The chemical problem at this site is how to cover exposed aromatic and aliphatic side chains while accommodating the arginines and lysine around them. The target is a helix-turn-helix transcriptional regulator from Actinomycetes, possibly just one domain of it, and the binder is a 64-residue miniprotein.

Target sequence: MVSLAAADVGHQGESHSADGYDGDDGDDGDDGDDWDGDLVPSSSGRTRRPEPDCPVEAALAAISGRWTTLLLRELMGGPRGFTELRALLPELSAKVLSDRLRALRERGLVAVERQRGFPVRTRWALTEAGRALRPLLIELYATGETLLRLASAAAPPPSGPPPVRRSPAG

Starting binder: NPLLDEYLDRGFAFFAAIEALIKNTTSKEKKAAYKRLLAASEEQFDKDQDDVMEEIERQARANQ

A model of the two together, with the target as the first chain:
Amino acid sequence: MVSLAAADVGHQGESHSADGYDGDDGDDGDDGDDWDGDLVPSSSGRTRRPEPDCPVEAALAAISGRWTTLLLRELMGGPRGFTELRALLPELSAKVLSDRLRALRERGLVAVERQRGFPVRTRWALTEAGRALRPLLIELYATGETLLRLASAAAPPPSGPPPVRRSPAG
Amino acid sequence: NPLLDEYLDRGFAFFAAIEALIKNTTSKEKKAAYKRLLAASEEQFDKDQDDVMEEIERQARANQ
């Protein structure tokens, strides 16, 4: 078997839209190249499947797992020891913190870092890749606020008599 | 580094074991003792990482 016989695949000369096809996709703005240049500015993200090296998929994988964004947030403040992280996130059990630190280290987002000095201390710190997540975390918060406001605006109105009034907040 | 990986794995497994003891203990006094043990072990874990990192560096020099 020789898989080196390159069939000449002329994919560069073909439109993604079928010739003569129209009317069913609901998007009349572009009929050739449909990639949104702001959403997909480079070729690595111009895929029709969730590929692991798609930039969006890489970013999603980096922050996956419950507690992960909160842990990353605390590490943005500088290197932290294990006991420090436990104190900063007191409801996070030692086992879950351990699992998350292991996962973040395996992703290359945190590392165990020696601090020179007396006494020498070893702390968990963001790598360059981990620090690169800061703009994403900021936008996640802002987008989350928007989504929560829109979800509240879409809630159906009460169907019965209004409930009793609430006490003023302290 | 496999030496660091082994150390982290052992420490994390120890934390999980103590937390299981805390969860499964009904004695208020024993539960408090296990919580103190966990806290002390977490602090020692932070300190022992210094020794592990020094040993990793020593081995790297010896292999050059």
């Amino acid at each position: 078997m020789v898989s080196l016989a390159a069939a000449d695949v002329g994919h560069q000369g073909e439109s993604h839209s079928a010739d003569g096809y129209d009317g069913d996709d609901g998007d009349d703005g572009d009929d050739g190249d449909d990639w949104d240049g702001d959403l997909v500015p480079s070729s690595s993200g111009r895929t029709r499947r969730p590929e692991p090296d798609c930039p969006v998929e890489a970013a999603l994988a980096a922050i996956s797992g419950r507690w992960t964004t909160l842990l990353l947030r605390e590490l943005m403040g500088g290197p932290r020891g294990f006991t420090e992280l436990r104190a900063l996130l007191p409801e996070l059990s030692a086992k879950v913190l351990s699992d998350r630190l292991r996962a973040l280290r395996e992703r290359g987002l945190v590392a165990v870092e020696r601090q020179r000095g007396f006494p020498v201390r070893t702390r968990w710190a963001l790598t360059e890749a981990g620090r690169a997540l800061r703009p994403l975390l900021i936008e996640l918060y802002a987008t989350g606020e928007t989504l929560l406001r829109l979800a509240s605006a879409a809630a159906p109105p009460p169907s019965g008599p209004p409930p009793v009034r609430r006490s003023p907040a302290g | 580094n496999p030496l660091l990986d082994e150390y982290l794995d052992r420490g994390f497994a120890f934390f999980a074991a103590i937390e299981a003891l805390i969860k499964n203990t009904t004695s208020k006094e024993k539960k408090a003792a296990y919580k103190r043990l966990l806290a002390a072990s977490e602090e020692q874990f932070d300190k022992d990482q210094d020794d592990v990192m020094e040993e990793i560096e020593r081995q790297a020099r010896a292999n050059q």

All structures and binding changes here are a model's predictions, not experimental observations. The binder's first helix lies against target Ser93, Ala94, Lys95, Ser98, Arg102, Arg105 and Trp124. Its second runs past target Thr83 and Arg86 to the strands carrying Arg114 and Thr122. Both helices touch target Phe82 and Val112. Each trial is compared with the baseline, meaning the best design so far.

## Trial 1: Y7F

For Y7F, the predicted result is a large gain in binding over the starting design. Binder position 7, in the first helix, makes no steady target contact as either tyrosine or phenylalanine, so the contacts don't explain it. Removing the hydroxyl might improve the binder's own packing. Y7F joins the baseline.

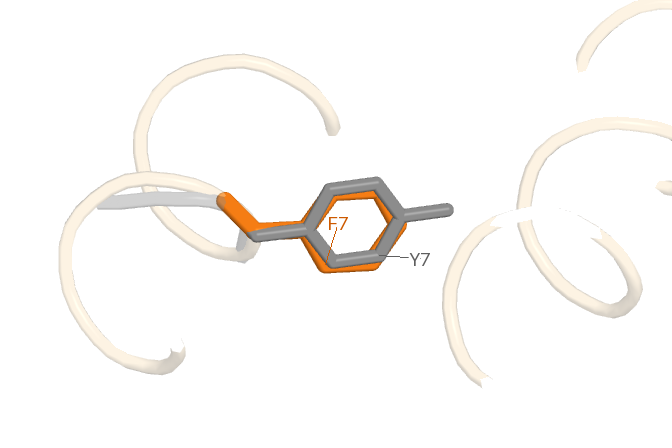
Y7F, with no target residue near enough to draw; close-ups show the old side chain in gray, the new in orange and target residues in blue. In every panel, a dashed line is a polar contact in that particular model; the text counts only contacts that most of the models share.

## Trial 2: F15Y/E54S

In this model, F15Y/E54S appears to leave the binder much worse at binding. Binder Phe15, in the first helix, rests against target Phe82 and Ala94, while Glu54, in the second, only grazes target Arg114. The variant cannot be placed reliably on the target. I suspect the hydroxyl added at a nonpolar contact, but this pair cannot separate the two mutations, and neither is kept.

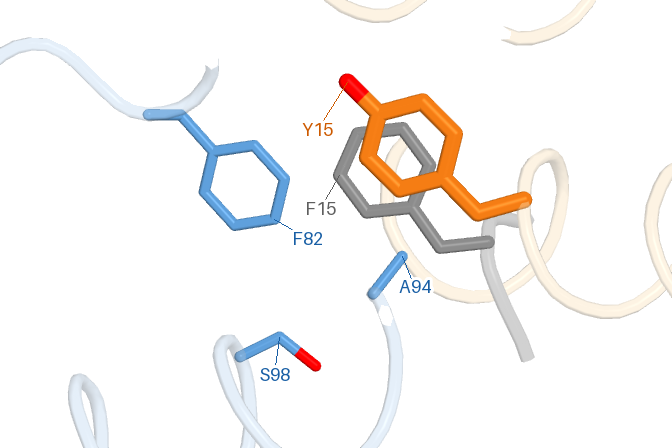
F15Y beside target Phe82, Ala94 and Ser98.

## Trial 3: F15L

The predicted verdict on F15L is a roughly equivalent binder. Leucine keeps the contact with target Phe82 but no longer reaches Ala94. Binder Leu38 also loses Ala94, while binder Phe12 picks up target Leu101. A smaller hydrophobe seems adequate here, but with no gain the baseline retains Phe15.

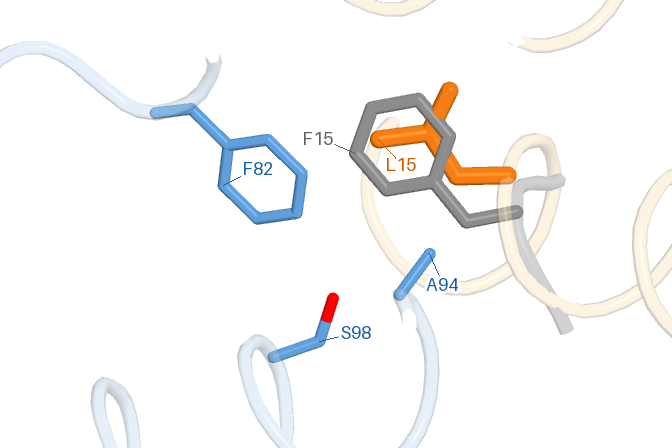
F15L with target Phe82, Ala94 and Ser98.

## Trial 4: F15Y

F15Y alone is classed as strongly affinity-reducing in the prediction. The phenylalanine's fit against target Phe82 and Ala94 gives way to an uncertain binding mode, so this mutation suffices for a loss like that in trial 2. The hydroxyl may crowd the site or shed water without finding a hydrogen-bond partner. Phe15 stays.

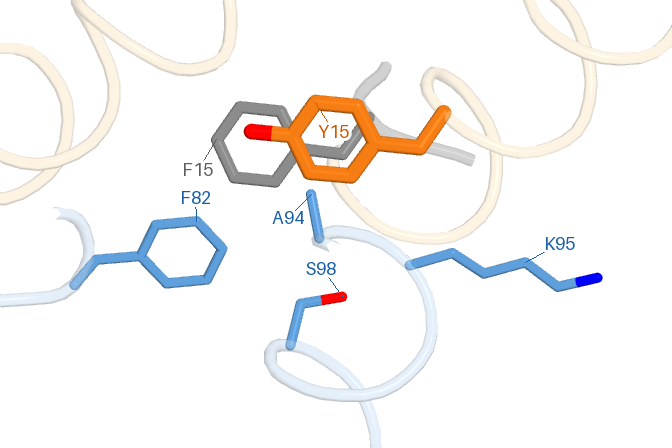
F15Y among target Phe82, Ala94, Lys95 and Ser98.

## Trial 5: E42M

My read on E42M is a probable loss in predicted affinity. Binder Glu42, in the second helix, lies against target Phe82 and Arg86 and forms a salt bridge with the arginine. Methionine touches both and adds a backbone hydrogen bond to target Thr83, but cannot pair with the charge. That salt bridge seems worth more than what replaces it, and Glu42 remains.

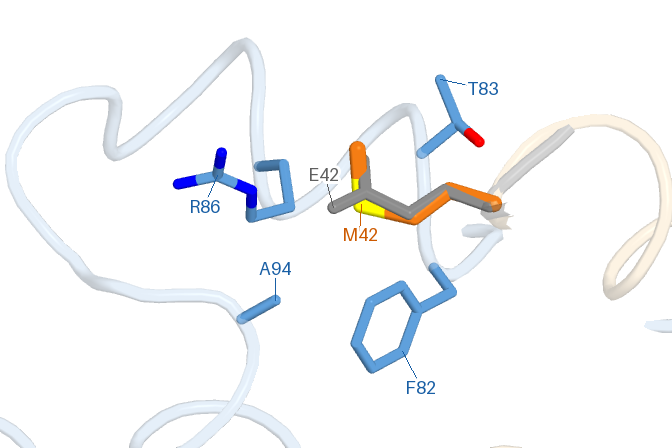
E42M near target Phe82, Thr83, Arg86 and Ala94.

## Trial 6: M53N

M53N is predicted to weaken binding greatly. From the second helix, binder Met53 spans target Val112, Arg114 and Thr122, whereas asparagine reaches only Thr122. A short polar amide is probably a poor substitute for a flexible, greasy chain covering the valine and the arginine's hydrocarbon stem. The baseline keeps Met53.

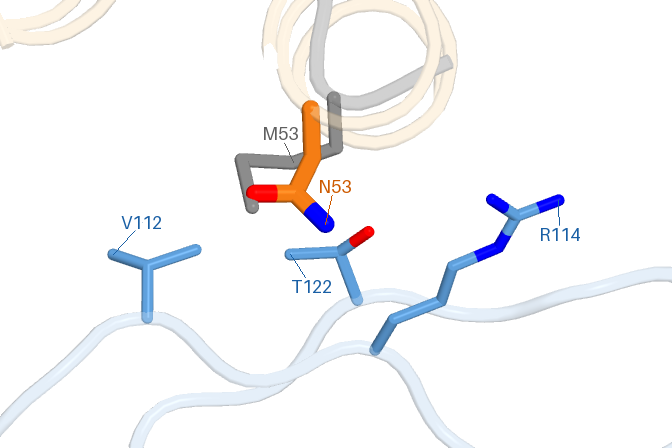
M53N facing target Val112, Arg114 and Thr122.

## Trial 7: E19K/D50E

With E19K/D50E, computed binding falls far below the baseline. Binder Glu19, in the first helix, accepts hydrogen bonds from the backbone of target Ala94 and Lys95. Binder Asp50, in the second, touches target Arg121 and hydrogen-bonds to the backbone and side chain of Thr122.

The variant has no dependable docked structure. Lysine cannot accept those bonds, and the longer glutamate may overshoot Thr122, so either could contribute. Both are dropped.

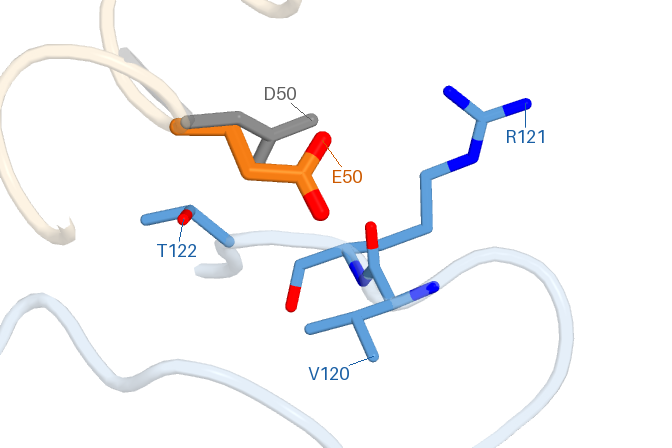
D50E, with the variant laid onto the earlier design's pose, beside target Val120, Arg121 and Thr122.

## Trial 8: F15G/A16G

F15G/A16G appears to make a far poorer binder in the model. It removes the side chains through which binder Phe15 meets target Phe82 and Ala94, and binder Ala16 meets target Lys95. No convincing complex emerges. Adjacent glycines could also loosen the first helix, so lost packing and lost structure are both plausible causes. The baseline stands.

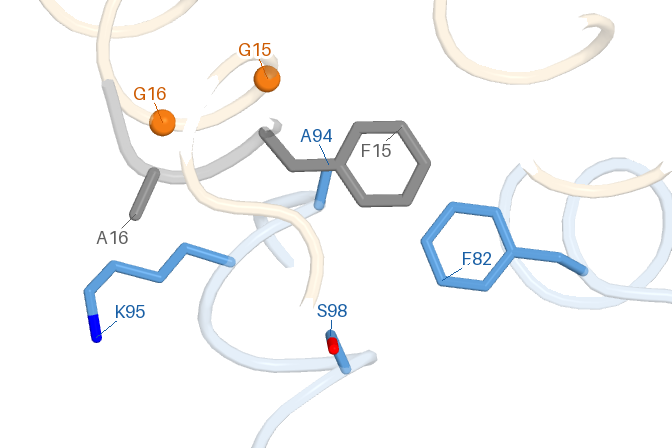
F15G/A16G opposite target Phe82, Ala94, Lys95 and Ser98.

## Trial 9: E42M/D46E

For E42M/D46E, the computed verdict is an impaired binder. Binder Met42 now touches only target Phe82, losing Arg86, and binder Leu38 loses target Ala94. Further along the second helix, Asp46 hydrogen-bonds to the backbone of target Phe82 and Thr83 and to the Thr83 side chain. Glutamate preserves these bonds, trading contact with target Gly81 for Thr83.

E42M alone gives a similar loss, so D46E shows no clear harm or rescue. Neither carries forward.

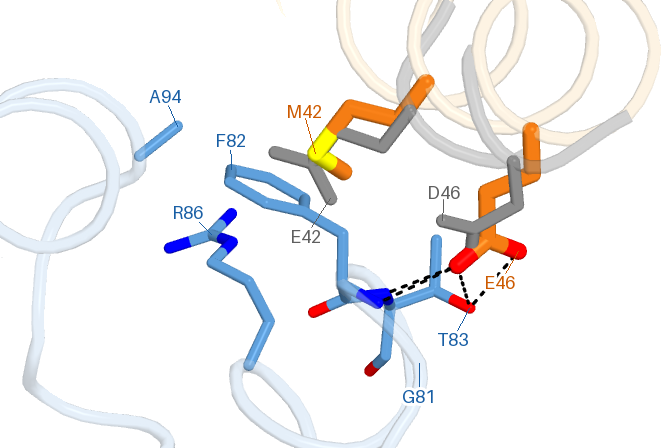
E42M/D46E with target Gly81, Phe82, Thr83, Arg86 and Ala94.

## Trial 10: F45H/D50G

F45H/D50G falls in the affinity-neutral class, as predicted against the baseline. In the second helix, histidine takes over binder Phe45's contact with target Phe82. Gly50 gives up the hydrogen bonds to target Thr122 and only brushes it and Val120.

The first helix adjusts too. Binder Phe12 exchanges target Phe82 and Trp124 for Lys95 and Asp99, binder Leu8 gains target Arg102, and binder Glu19 loses target Ser93. Asp50's bonds look dispensable in this combination, though the new contacts may mask a cost. The baseline is unchanged.

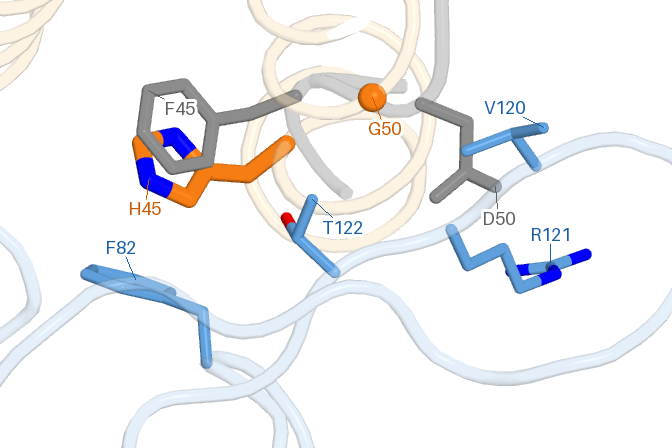
F45H/D50G near target Phe82, Val120, Arg121 and Thr122.

## Trial 11: D5L/D50W

I read D5L/D50W as a probable large drop in modelled affinity. Leucine removes the first-helix salt bridge from binder Asp5 to target Arg105, and tryptophan puts a bulky ring where Asp50 meets target Arg121 and Thr122. The binder's placement becomes unreliable. Since glycine is tolerated at 50 in trial 10, crowding or the missing Asp5 charge seems likelier than lost Thr122 bonds alone. Neither mutation is kept.

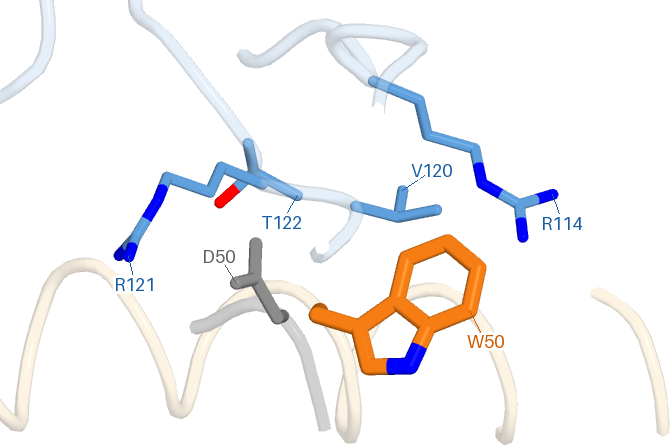
D50W beside target Arg114, Val120, Arg121 and Thr122.

## Trial 12: F12S/E43Y

The calculation predicts weaker binding for F12S/E43Y. Binder Phe12, in the first helix, nestles among target Phe82, Ser98, Arg102 and Trp124; serine offers just a hydrogen bond to target Asp99. In the second helix, Tyr43 only skims target Thr83, which Glu43 rests against.

Elsewhere, binder Leu8 shifts from target Arg105 to Arg102. Binder Leu4 and Leu38 lose their respective contacts with target Val112 and Ala94, while binder Phe15 gains Lys95 and Glu42 gains Ala94. Losing the central ring is my likeliest explanation, though it is not isolated. Both mutations are discarded.

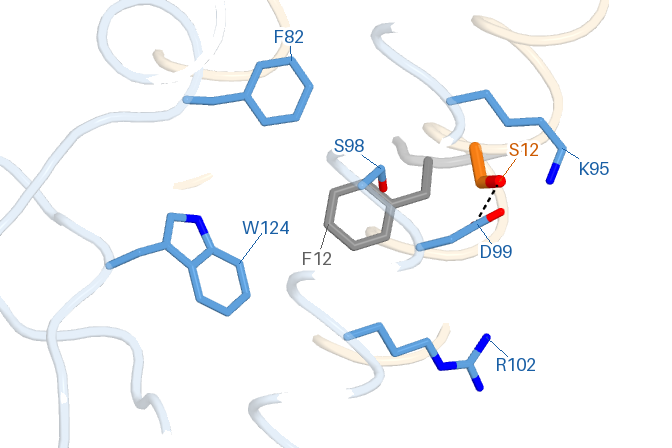
F12S among target Phe82, Lys95, Ser98, Asp99, Arg102 and Trp124.

## Trial 13: L8A/D9S

Predicted binding for L8A/D9S shows a large loss relative to the baseline. Binder Leu8 lies against target Arg105 and Trp124, and its first-helix neighbor Asp9 forms a salt bridge with target Arg102. The variant finds no well-defined position. Shortening both presumably sacrifices nonpolar burial and charge pairing together, in unknown shares. Leu8 and Asp9 stay.

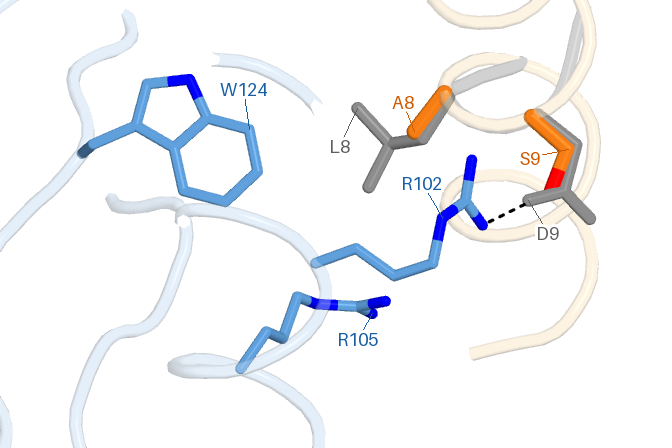
L8A/D9S facing target Arg102, Arg105 and Trp124.

## Trial 14: F15G/E19L

In the model, F15G/E19L leaves the binder much less able to bind. Glycine removes the ring that meets target Phe82 and Ala94, and leucine cannot reproduce binder Glu19's hydrogen bonds to the target backbone at Ala94 and Lys95. The docking is too uncertain to interpret. Both changes plausibly loosen the same stretch of the first helix from the target, and neither is adopted.

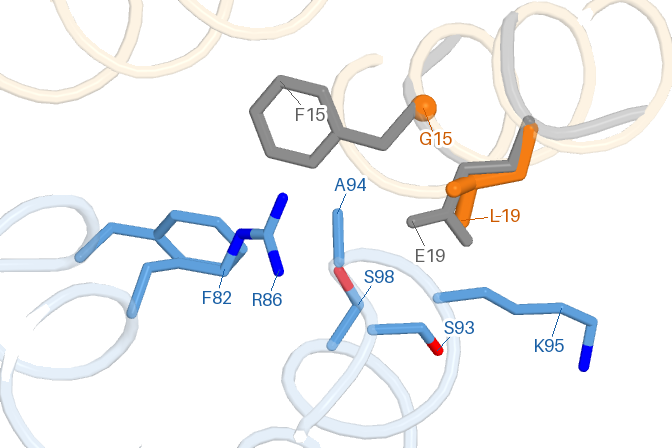
F15G/E19L, laid onto the earlier design's pose, with target Phe82, Arg86, Ser93, Ala94, Lys95 and Ser98.

## Trial 15: F15M

F15M comes out as an about equivalent binder by prediction. Like leucine, methionine maintains contact with target Phe82, while both it and binder Leu38 lose target Ala94. This suggests that position 15 needs nonpolar bulk more than an aromatic ring. The baseline still has Phe15.

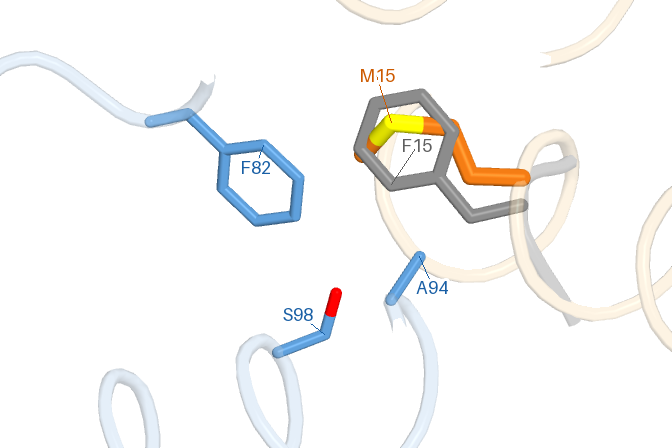
F15M next to target Phe82, Ala94 and Ser98.

## Trial 16: T25A/E57R

T25A/E57R is classed as affinity-enhancing in the calculation. Binder position 25 is in a loop and has no steady target contact before or after. In the second helix, Arg57 still touches target Arg114 but replaces Glu57's salt bridge with two nearby positive charges.

Binder Gln49 trades its packing against target Thr122 for hydrogen bonds to Thr122 and Trp124, while binder Met53 loses target Arg114. The new bonds may help, but the contacts don't readily explain the gain, and neither mutation can be credited separately. Both enter the baseline.

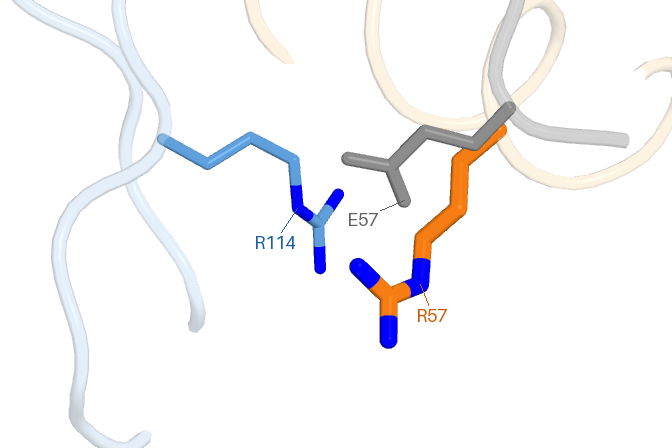
E57R beside target Arg114.

## What the predictions favor

The best design overall is Y7F/T25A/E57R, with a confidently modelled interface and much better predicted binding than the start.

Final binder: NPLLDEFLDRGFAFFAAIEALIKNATSKEKKAAYKRLLAASEEQFDKDQDDVMEEIRRQARANQ

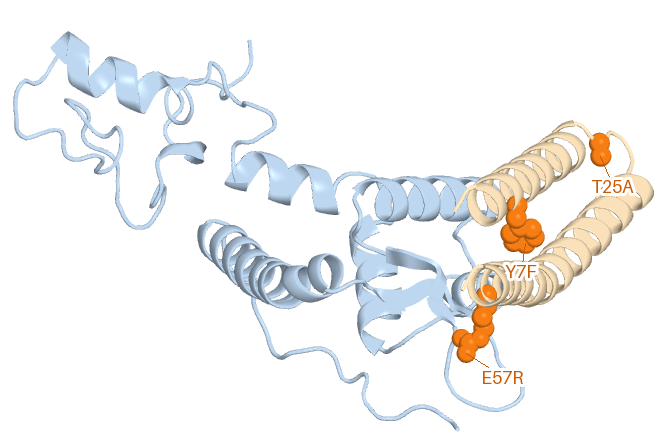
The whole final complex, with the target in pale blue, the binder in pale orange and side chains that differ from the start as orange spheres.

The predictions favor a nonpolar center with acidic partners around it. Binder position 15 wants a hydrophobe against target Phe82: phenylalanine, leucine and methionine all serve. Position 53 favors methionine's reach across the target strands, and position 42 favors glutamate paired with target Arg86. Away from the interface, phenylalanine is strongly preferred to tyrosine at 7.

Evidence from paired mutations is less specific, but supports keeping binder Leu8 and Phe12 against target Trp124, Asp5 and Asp9 opposite target Arg105 and Arg102, and Glu19 on the target backbone at Ala94 and Lys95. Either acid at 46 can hydrogen-bond to target Phe82 and Thr83. The Thr122 bonds from binder position 50 and the Arg114 salt bridge from 57 appear negotiable.

On these predictions, avoid tyrosine at 15, methionine at 42 and asparagine at 53. Be wary also of glycines at 15 and 16, stripping the first helix of its acids, and enlarging position 50, though those changes fare badly here only as parts of pairs.